A lone histidine sits among acidic and nonpolar side chains on a largely helical face of the target, an MmcQ/YjbR family DNA-binding protein from Actinomycetes. An 82-residue minibinder is modelled against this face. The structures and binding outcomes described here are all predictions, with no affinity measurements behind them.

Target sequence: MAERPEVPAALLRRIRTVIDRFPECIEQDAWIGVCWRIRQQTVAHVFGGEDQLFRITFRAEPDEVAAFEHLGPPYFKTDWGSNVVGLVLDRETDWRELRELLTDSYCIQAPMKLAGRLRRPS

Starting binder: VLALAARRLRGHGRMSARRFRRQLRLYRRLMERGAPPDPSAPSRAFYRLAADLIAAYRGLFPLDREERRWAEEVIAWYRRHA

The predicted pose of the binder on its target:
């Protein structure tokens, strides 16, 4: 059995630079890796795989899920829900685009009032 | 077309300018890779959906000249391969 690596502190710090702006979003240890939740809805989950690579999952609208499925690697569809997409992180990861994806994931999961505060005060 | 596209896209989601522009970038990225010869029926359905989405929403946001050009190229390419 291959062990999944623990998420490096540097990677967590990088993700936090995006997510710490999300109102009432809470970081929690998961069974594997680290997740971020708003009102108990998962916004993002970063974890190591048995291939020793790290991935982050997020929520996406149906048309975007379809696009990611057709685009394929480094994106992948999870079994964890109809709107859950994953991204394998590497040196080519576009962190500006990932910031957009995580922001949209938060806006999908959060109550409208909280999502609106993120758009206005930022 | 617009109401149907919105219903099929559902979620909490109304289309935003940011999301529309990202969808356009993703569709361009896939277009640049090229279509496989003889795509499956599900893939052809996806191509129709992509074209319909861009066609439905491109008039709802202030797009610059380049964005409008890419929107039209995406619509044409995806319809041709659907």
């Amino acid at each position: 059995m291959a062990e999944r690596p623990e998420v490096p502190a540097a990677l967590l710090r990088r993700i936090r630079t995006v997510i710490d702006r999300f109102p009432e979003c809470i970081e929690q240890d998961a069974w594997i890796g680290v997740c971020w939740r708003i009102r108990q809805q998962t916004v993002a989950h970063v974890f190591g795989g048995e291939d020793q690579l790290f991935r982050i999952t997020f929520r996406a609208e149906p048309d975007e899920v379809a696009a990611f499925e057709h685009l394929g690697p480094p994106y992948f569809k999870t079994d964890w829900g109809s709107n859950v997409v994953g991204l394998v992180l590497d040196r080519e990861t576009d962190w500006r685009e990932l910031r957009e994806l995580l922001t949209d994931s938060y806006c999908i999961q959060a109550p409208m009032k909280l999502a609106g505060r993120l758009r206005r005060p930022s | 077309v617009l109401a149907l596209a919105a219903r099929r896209l559902r979620g909490h989601g109304r289309m935003s300018a940011r999301r529309f522009r990202r969808q356009l970038r993703l569709y361009r990225r896939l277009m640049e890779r090229g279509a496989p010869p003889d795509p499956s029926a599900p893939s052809r359905a996806f191509y129709r959906l992509a074209a319909d989405l861009i066609a439905a929403y491109r008039g709802l946001f202030p797009l610059d000249r380049e964005e409008r050009r890419w929107a039209e190229e995406v619509i044409a390419w995806y319809r041709r391969h659907a």

Among the residues discussed, those numbered below 60 are the binder's and those above 60 the target's. The binder's second helix runs from the acidic E100 and D104, past D63 and E64, to a less polar patch formed by A67, F68, L71 and the histidine, H70. Its third helix also reaches this patch. Each candidate is compared with the baseline, the best design so far.

The first candidate is L9F/R22A/R33S. L9 grazes D63, R22 forms salt bridges with E64, E100 and D104 and rests on L101, and R33 lies against L71, hydrogen bonding to its backbone. The predicted effect is strongly negative, and no reliable pose emerges. Removing both arginines probably costs too many polar interactions.

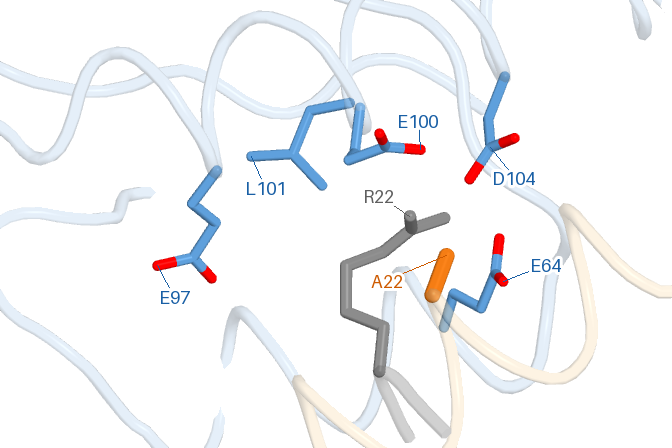
R22A is shown near target E64, E100 and D104, with the old side chain gray, the new one orange and target residues blue. Dashes in these pictures mark polar contacts in a single prediction; only those that persist from model to model count as bonds in the text.

R18F/Y27M alters an arginine that touches E100 and pairs with D104, and a tyrosine resting on A67. Here too the predicted effect is strongly negative, with the binder's placement uncertain. Phenylalanine may suit the acidic surroundings poorly, though either swap could be responsible.

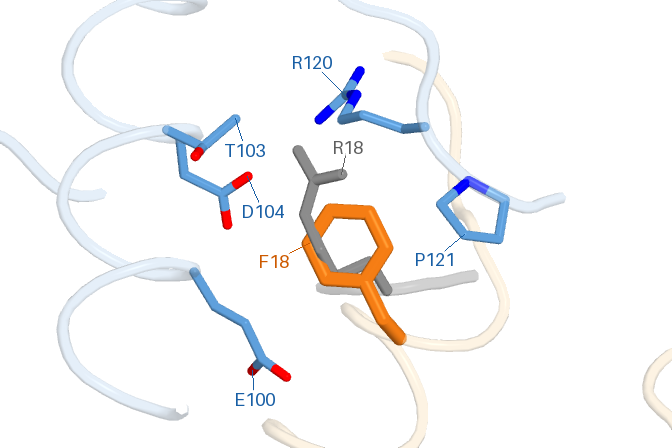
R18F is shown with target E100, T103 and D104.

G13L/M15R changes a binder loop, where the backbone of G13 hydrogen bonds to E61 and M15 brushes D63. The predicted effect is negative. L13 makes no lasting contact, R15 just reaches C107, and S43 loses its hydrogen bond to H70. The loop may need glycine's conformational freedom.

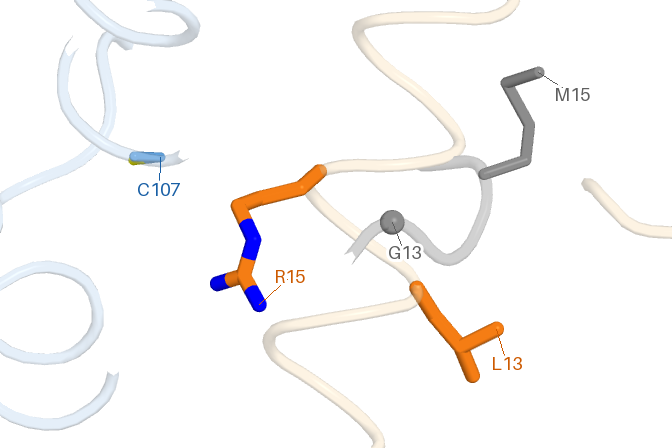
M15R and G13L are shown with target C107, the old binder superposed on the new pose.

In R10Y/R33Y/L53Y, tyrosines replace R10, which has no stable contact, R33 at L71, and L53, which lies against D63. The result is a strongly negative predicted effect and no dependable pose. Losing R33's backbone hydrogen bond is one plausible cause.

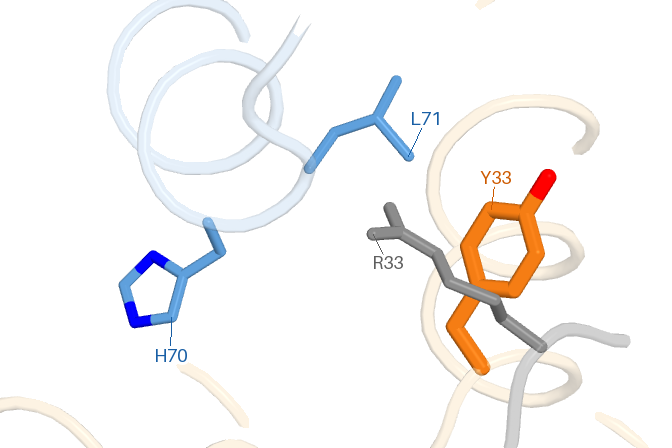
R33Y appears beside target H70 and L71.

R18K/R29F changes the partner of E100 and D104 together with R29, which leans on L71 and pairs with E97. The predicted effect is strongly negative, and the pose is unresolved. Lysine keeps its position charged, whereas phenylalanine cannot pair with E97, so suspicion falls more on R29F.

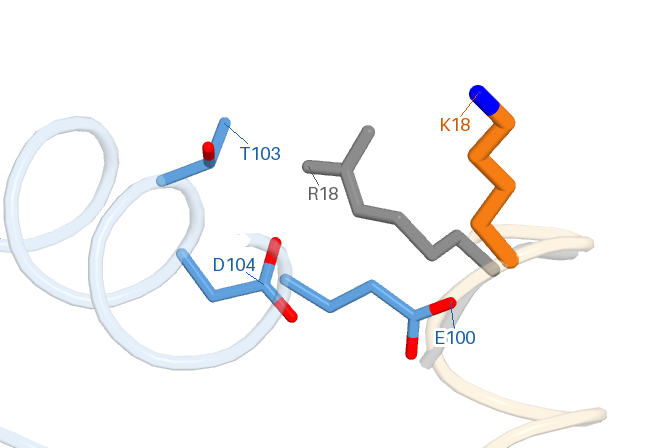
R18K is shown near target E100 and D104, the variant superposed on the earlier pose.

Q23R/L26V involves the middle of the second helix, where Q23 hydrogen bonds to D63 and touches E64, and L26 covers A67 and F68. The predicted effect is positive, and both swaps enter the baseline. R23 forms salt bridges with E61, D63 and E64, while V26 retains F68. R19 moves from E61 and D63 to pair with D104. Placing a positive charge among carboxylates is the likeliest benefit, although valine may contribute.

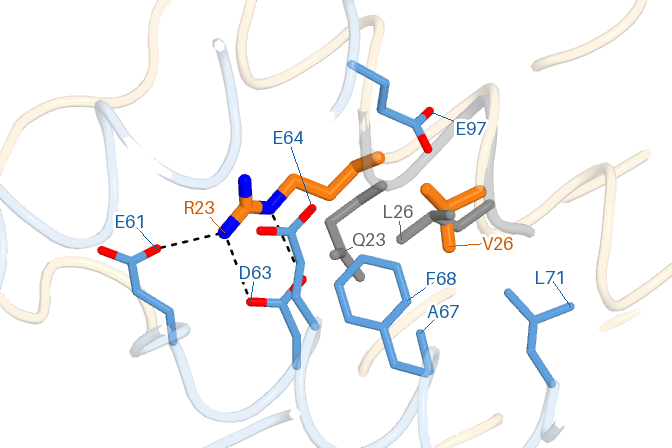
Q23R and L26V are shown with target E61, D63, E64, A67 and F68.

R33L/F46I replaces the arginine at L71 and a third-helix ring spanning A66, A67 and H70. Its predicted effect is strongly negative. L33 only skims L71 and has no side-chain hydrogen bond donor, while I46 reaches A66 alone. Both probably weaken the hold on this patch.

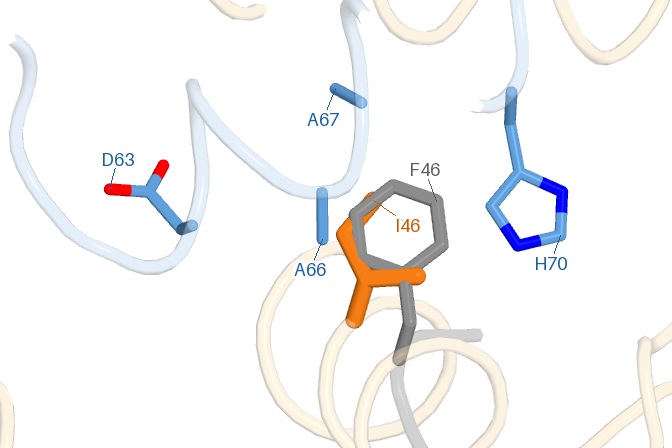
F46I is shown with target A66, A67 and H70.

H12S/R18E comes next. In this baseline H12 hydrogen bonds to E61 and R119 and nestles against C107 and I108, while R18 still pairs with D104. A strongly negative effect is predicted. S12 holds no contact, and E18 puts a negative charge near E100, where repulsion is likely.

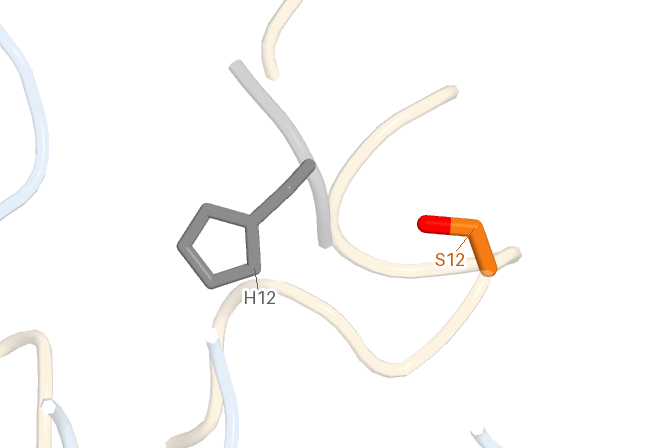
H12S is shown with the old binder superposed on the new pose and no target residue near enough to draw.

V26F/L30Y/L53H changes V26 at F68, L30 at H70 and L71, and L53, now only fleetingly near D63. The predicted effect is negative. F26 extends to L71, Y75 and E97, Y30 keeps the leucine's partners, and H53 has none. The pose shifts, however, and R23 loses its salt bridge to E64. Larger rings may gain local contact by displacing the helix.

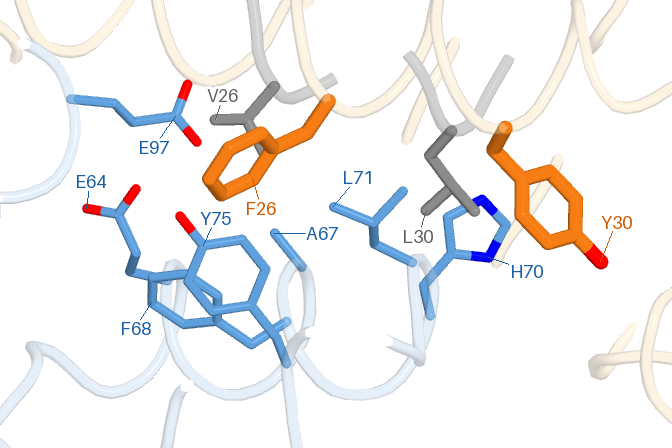
V26F and L30Y appear with target F68, H70, L71, Y75 and E97.

S16D/R18Q/L30I combines swaps at a loop serine without stable contacts, the arginine at E100 and D104, and the leucine on H70 and L71. The predicted effect is positive, and this becomes the baseline. D16 stays unengaged, Q18 touches E100 without a salt bridge, and I30 adds A67 to its partners. Isoleucine's branched shape may fit the patch better, but no swap is isolated. Position 18 evidently can do without a charge.

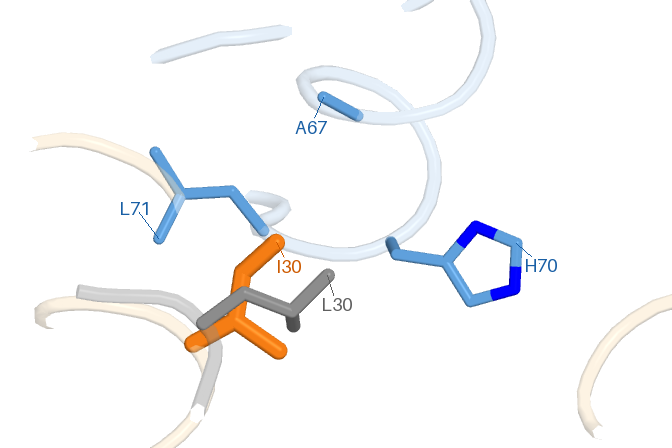
L30I is shown with target A67, H70 and L71.

Y27F/R33Q/F46L alters Y27 on A67, F46 across A66, A67 and H70, and R33, which now hydrogen bonds to the backbones of both L71 and P73. The predicted effect is strongly negative. F27 loses A67, L46 keeps only H70, and Q33 retains just the bond to L71. Glutamine is probably too short to match arginine's reach.

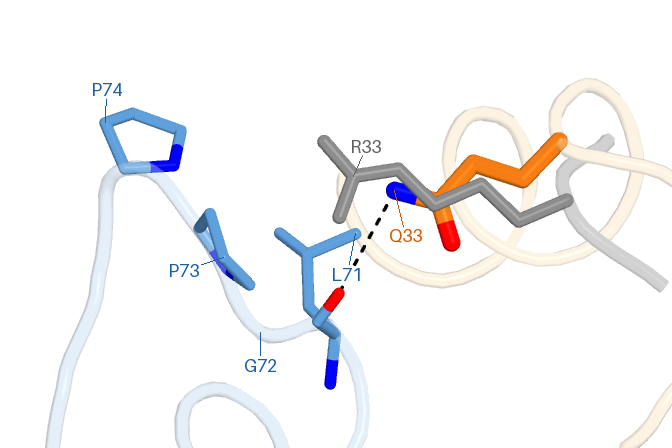
R33Q is shown with target L71, G72, P73 and P74.

R8E/R25P/R29N replaces the unengaged R8, along with R25, which pairs with E97 and E100, and R29 at E97 and L71. For this candidate the predicted effect is strongly negative, with no trustworthy pose. It strips positive charge from an acidic interface, and proline is likely to disrupt the helix.

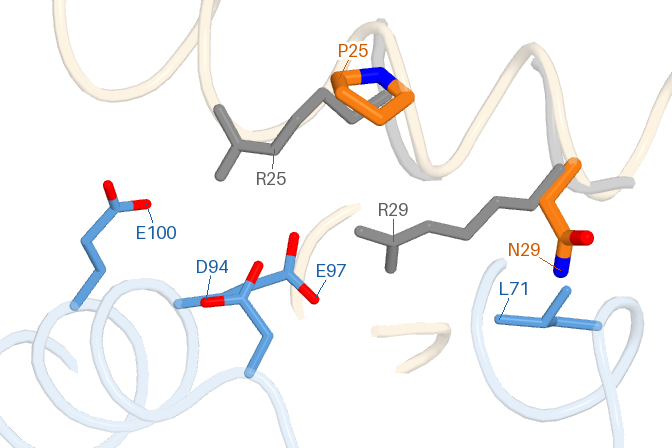
R29N and R25P are shown near target L71, E97 and E100, the variant superposed on the earlier pose.

R33Q/F46L revisits the residues at L71 and P73 and at A66, A67 and H70, this time keeping Y27. The predicted effect remains strongly negative, so the earlier loss does not require Y27F. L46 keeps all the phenylalanine's partners here, while Q33 again loses the bond to P73 and the packing on L71. This points tentatively to position 33.

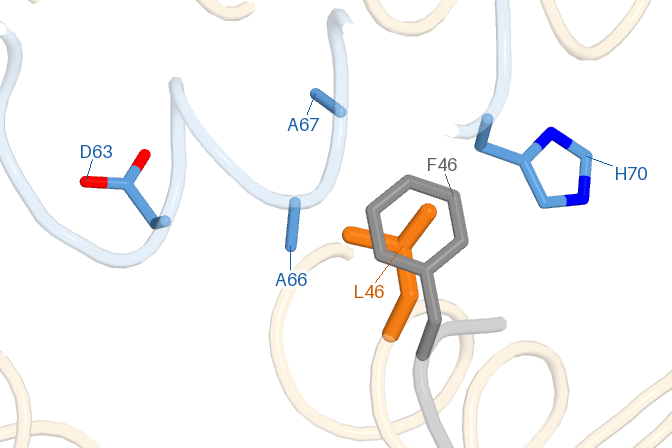
F46L appears with target A66, A67 and H70.

R33F/S43L changes the same arginine and the serine that hydrogen bonds to H70. The model predicts a strongly negative effect. F33 rests on L71 and L43 on H70, but the pose moves. Nonpolar contact seems a poor substitute for these hydrogen bonds.

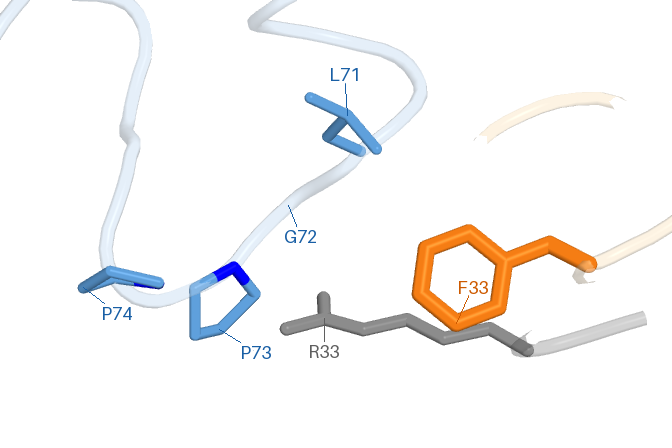
R33F is shown with target L71, G72, P73 and P74.

R28G/L49F concerns residues with no lasting target contact. The predicted effect is neutral, and the baseline stands. G28 remains unengaged and F49 reaches D63, but a ring against a carboxylate probably offers little.

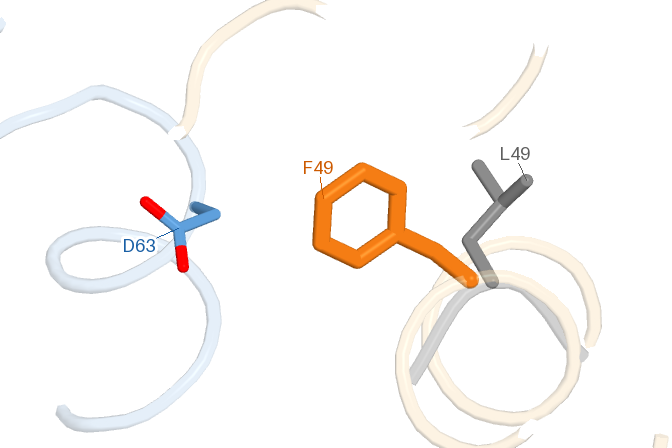
L49F is shown beside target D63.

M15I/R23M swaps a now unengaged methionine and the arginine that pairs with D63 and E64 in this baseline. The predicted effect is strongly negative. I15 makes no stable contact and the pose shifts. M23 touches both acids but cannot form salt bridges, a likely source of the loss.

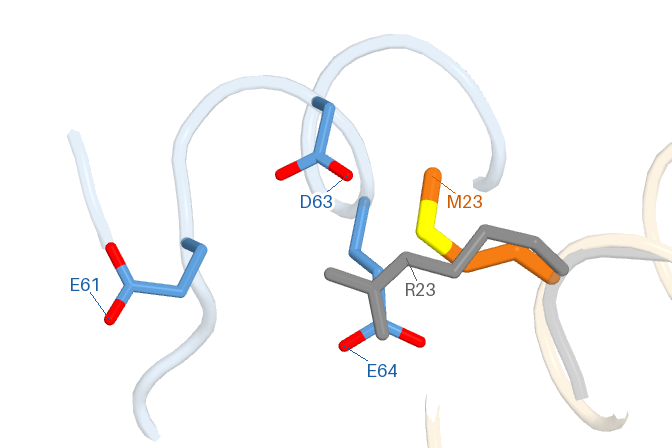
R23M is shown with target E61, D63 and E64.

R8V/R23M makes the same swap at D63 and E64, now alongside a change to the unengaged R8. The predicted effect is negative, though less severe. V8 finds no partner, M23 again offers only packing, and S43 loses its bond to H70. A loss with different accompanying swaps strengthens the case for a charge at position 23.

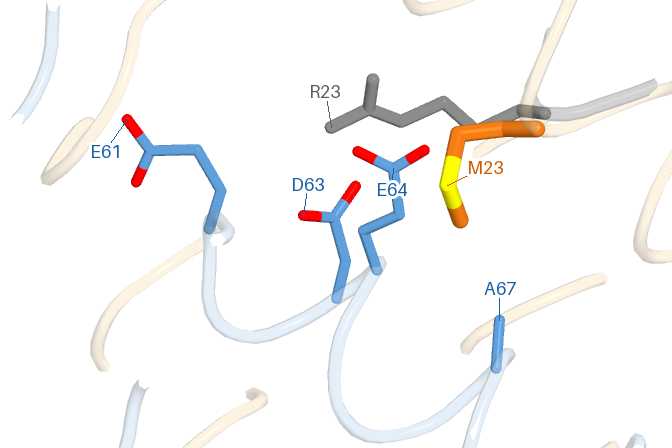
R23M appears with target E61, D63, E64 and A67.

R8Q/R19L/S43Q changes R8, the S43 that bonds to H70, and R19, which pairs with D104 but lies near the like-charged R119. This gives a negative predicted effect. Q8 grazes E61 and D63, L19 skims D104 and R120, and Q43 touches H70 without a hydrogen bond. The lost polar interactions probably outweigh any relief from repulsion.

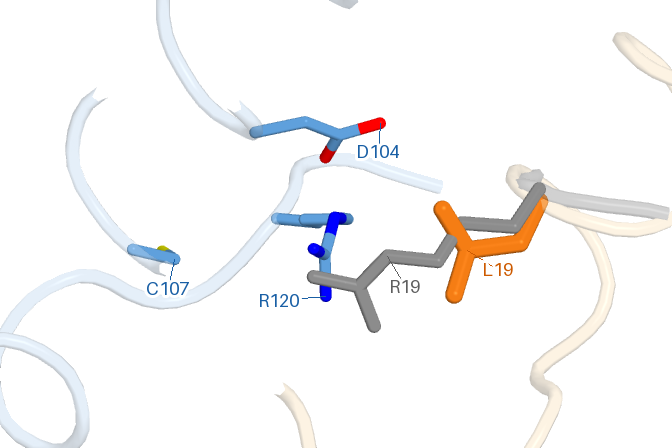
R19L is shown with target D104, C107 and R120.

Q18N/R19K/R25L shortens the side chains facing E100, D104 and the E97/E100 pair, respectively. The predicted effect is strongly negative. N18 loses contact, K19 scarcely reaches D104, L25 merely brushes E97, and R22 loses its salt bridge to E100. Length appears to matter here as well as charge.

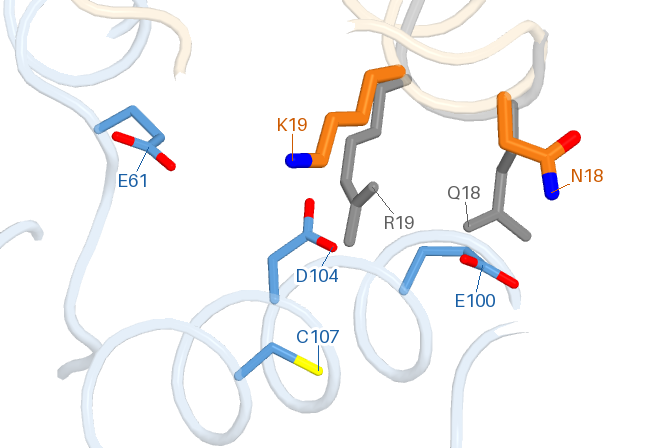
R19K and Q18N are shown with target E61, E100, D104 and C107.

The best design overall is therefore S16D/R18Q/Q23R/L26V/L30I. Its predicted binding is much better than that of the starting binder, and its interface is modelled with confidence.

Final binder: VLALAARRLRGHGRMDAQRFRRRLRVYRRIMERGAPPDPSAPSRAFYRLAADLIAAYRGLFPLDREERRWAEEVIAWYRRHA

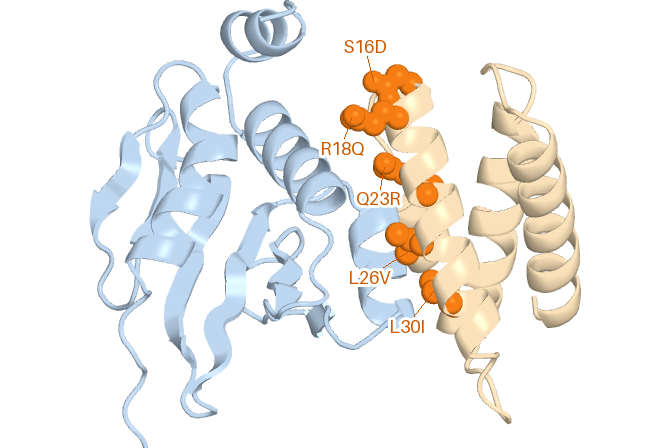
The final complex shows the target in pale blue and the binder in pale orange, with side chains that differ from the start as orange spheres.

Because swaps always come in groups, the role of each position remains an inference. The predictions favor long, positively charged side chains along the second helix: R19 for D104, R22 for E64, E100 and D104, R23 for D63 and E64, R25 for E97 and E100, and R29 for E97. Position 18 accepts a neutral glutamine. Over the less polar patch they favor compact V26 and I30, flanked by aromatic Y27 and F46, with S43 hydrogen bonding to H70 and R33 reaching the backbones of L71 and P73. They argue against shortening or neutralizing these arginines, placing an acid near E100, putting proline in the helix, or crowding positions 26 and 30 with rings.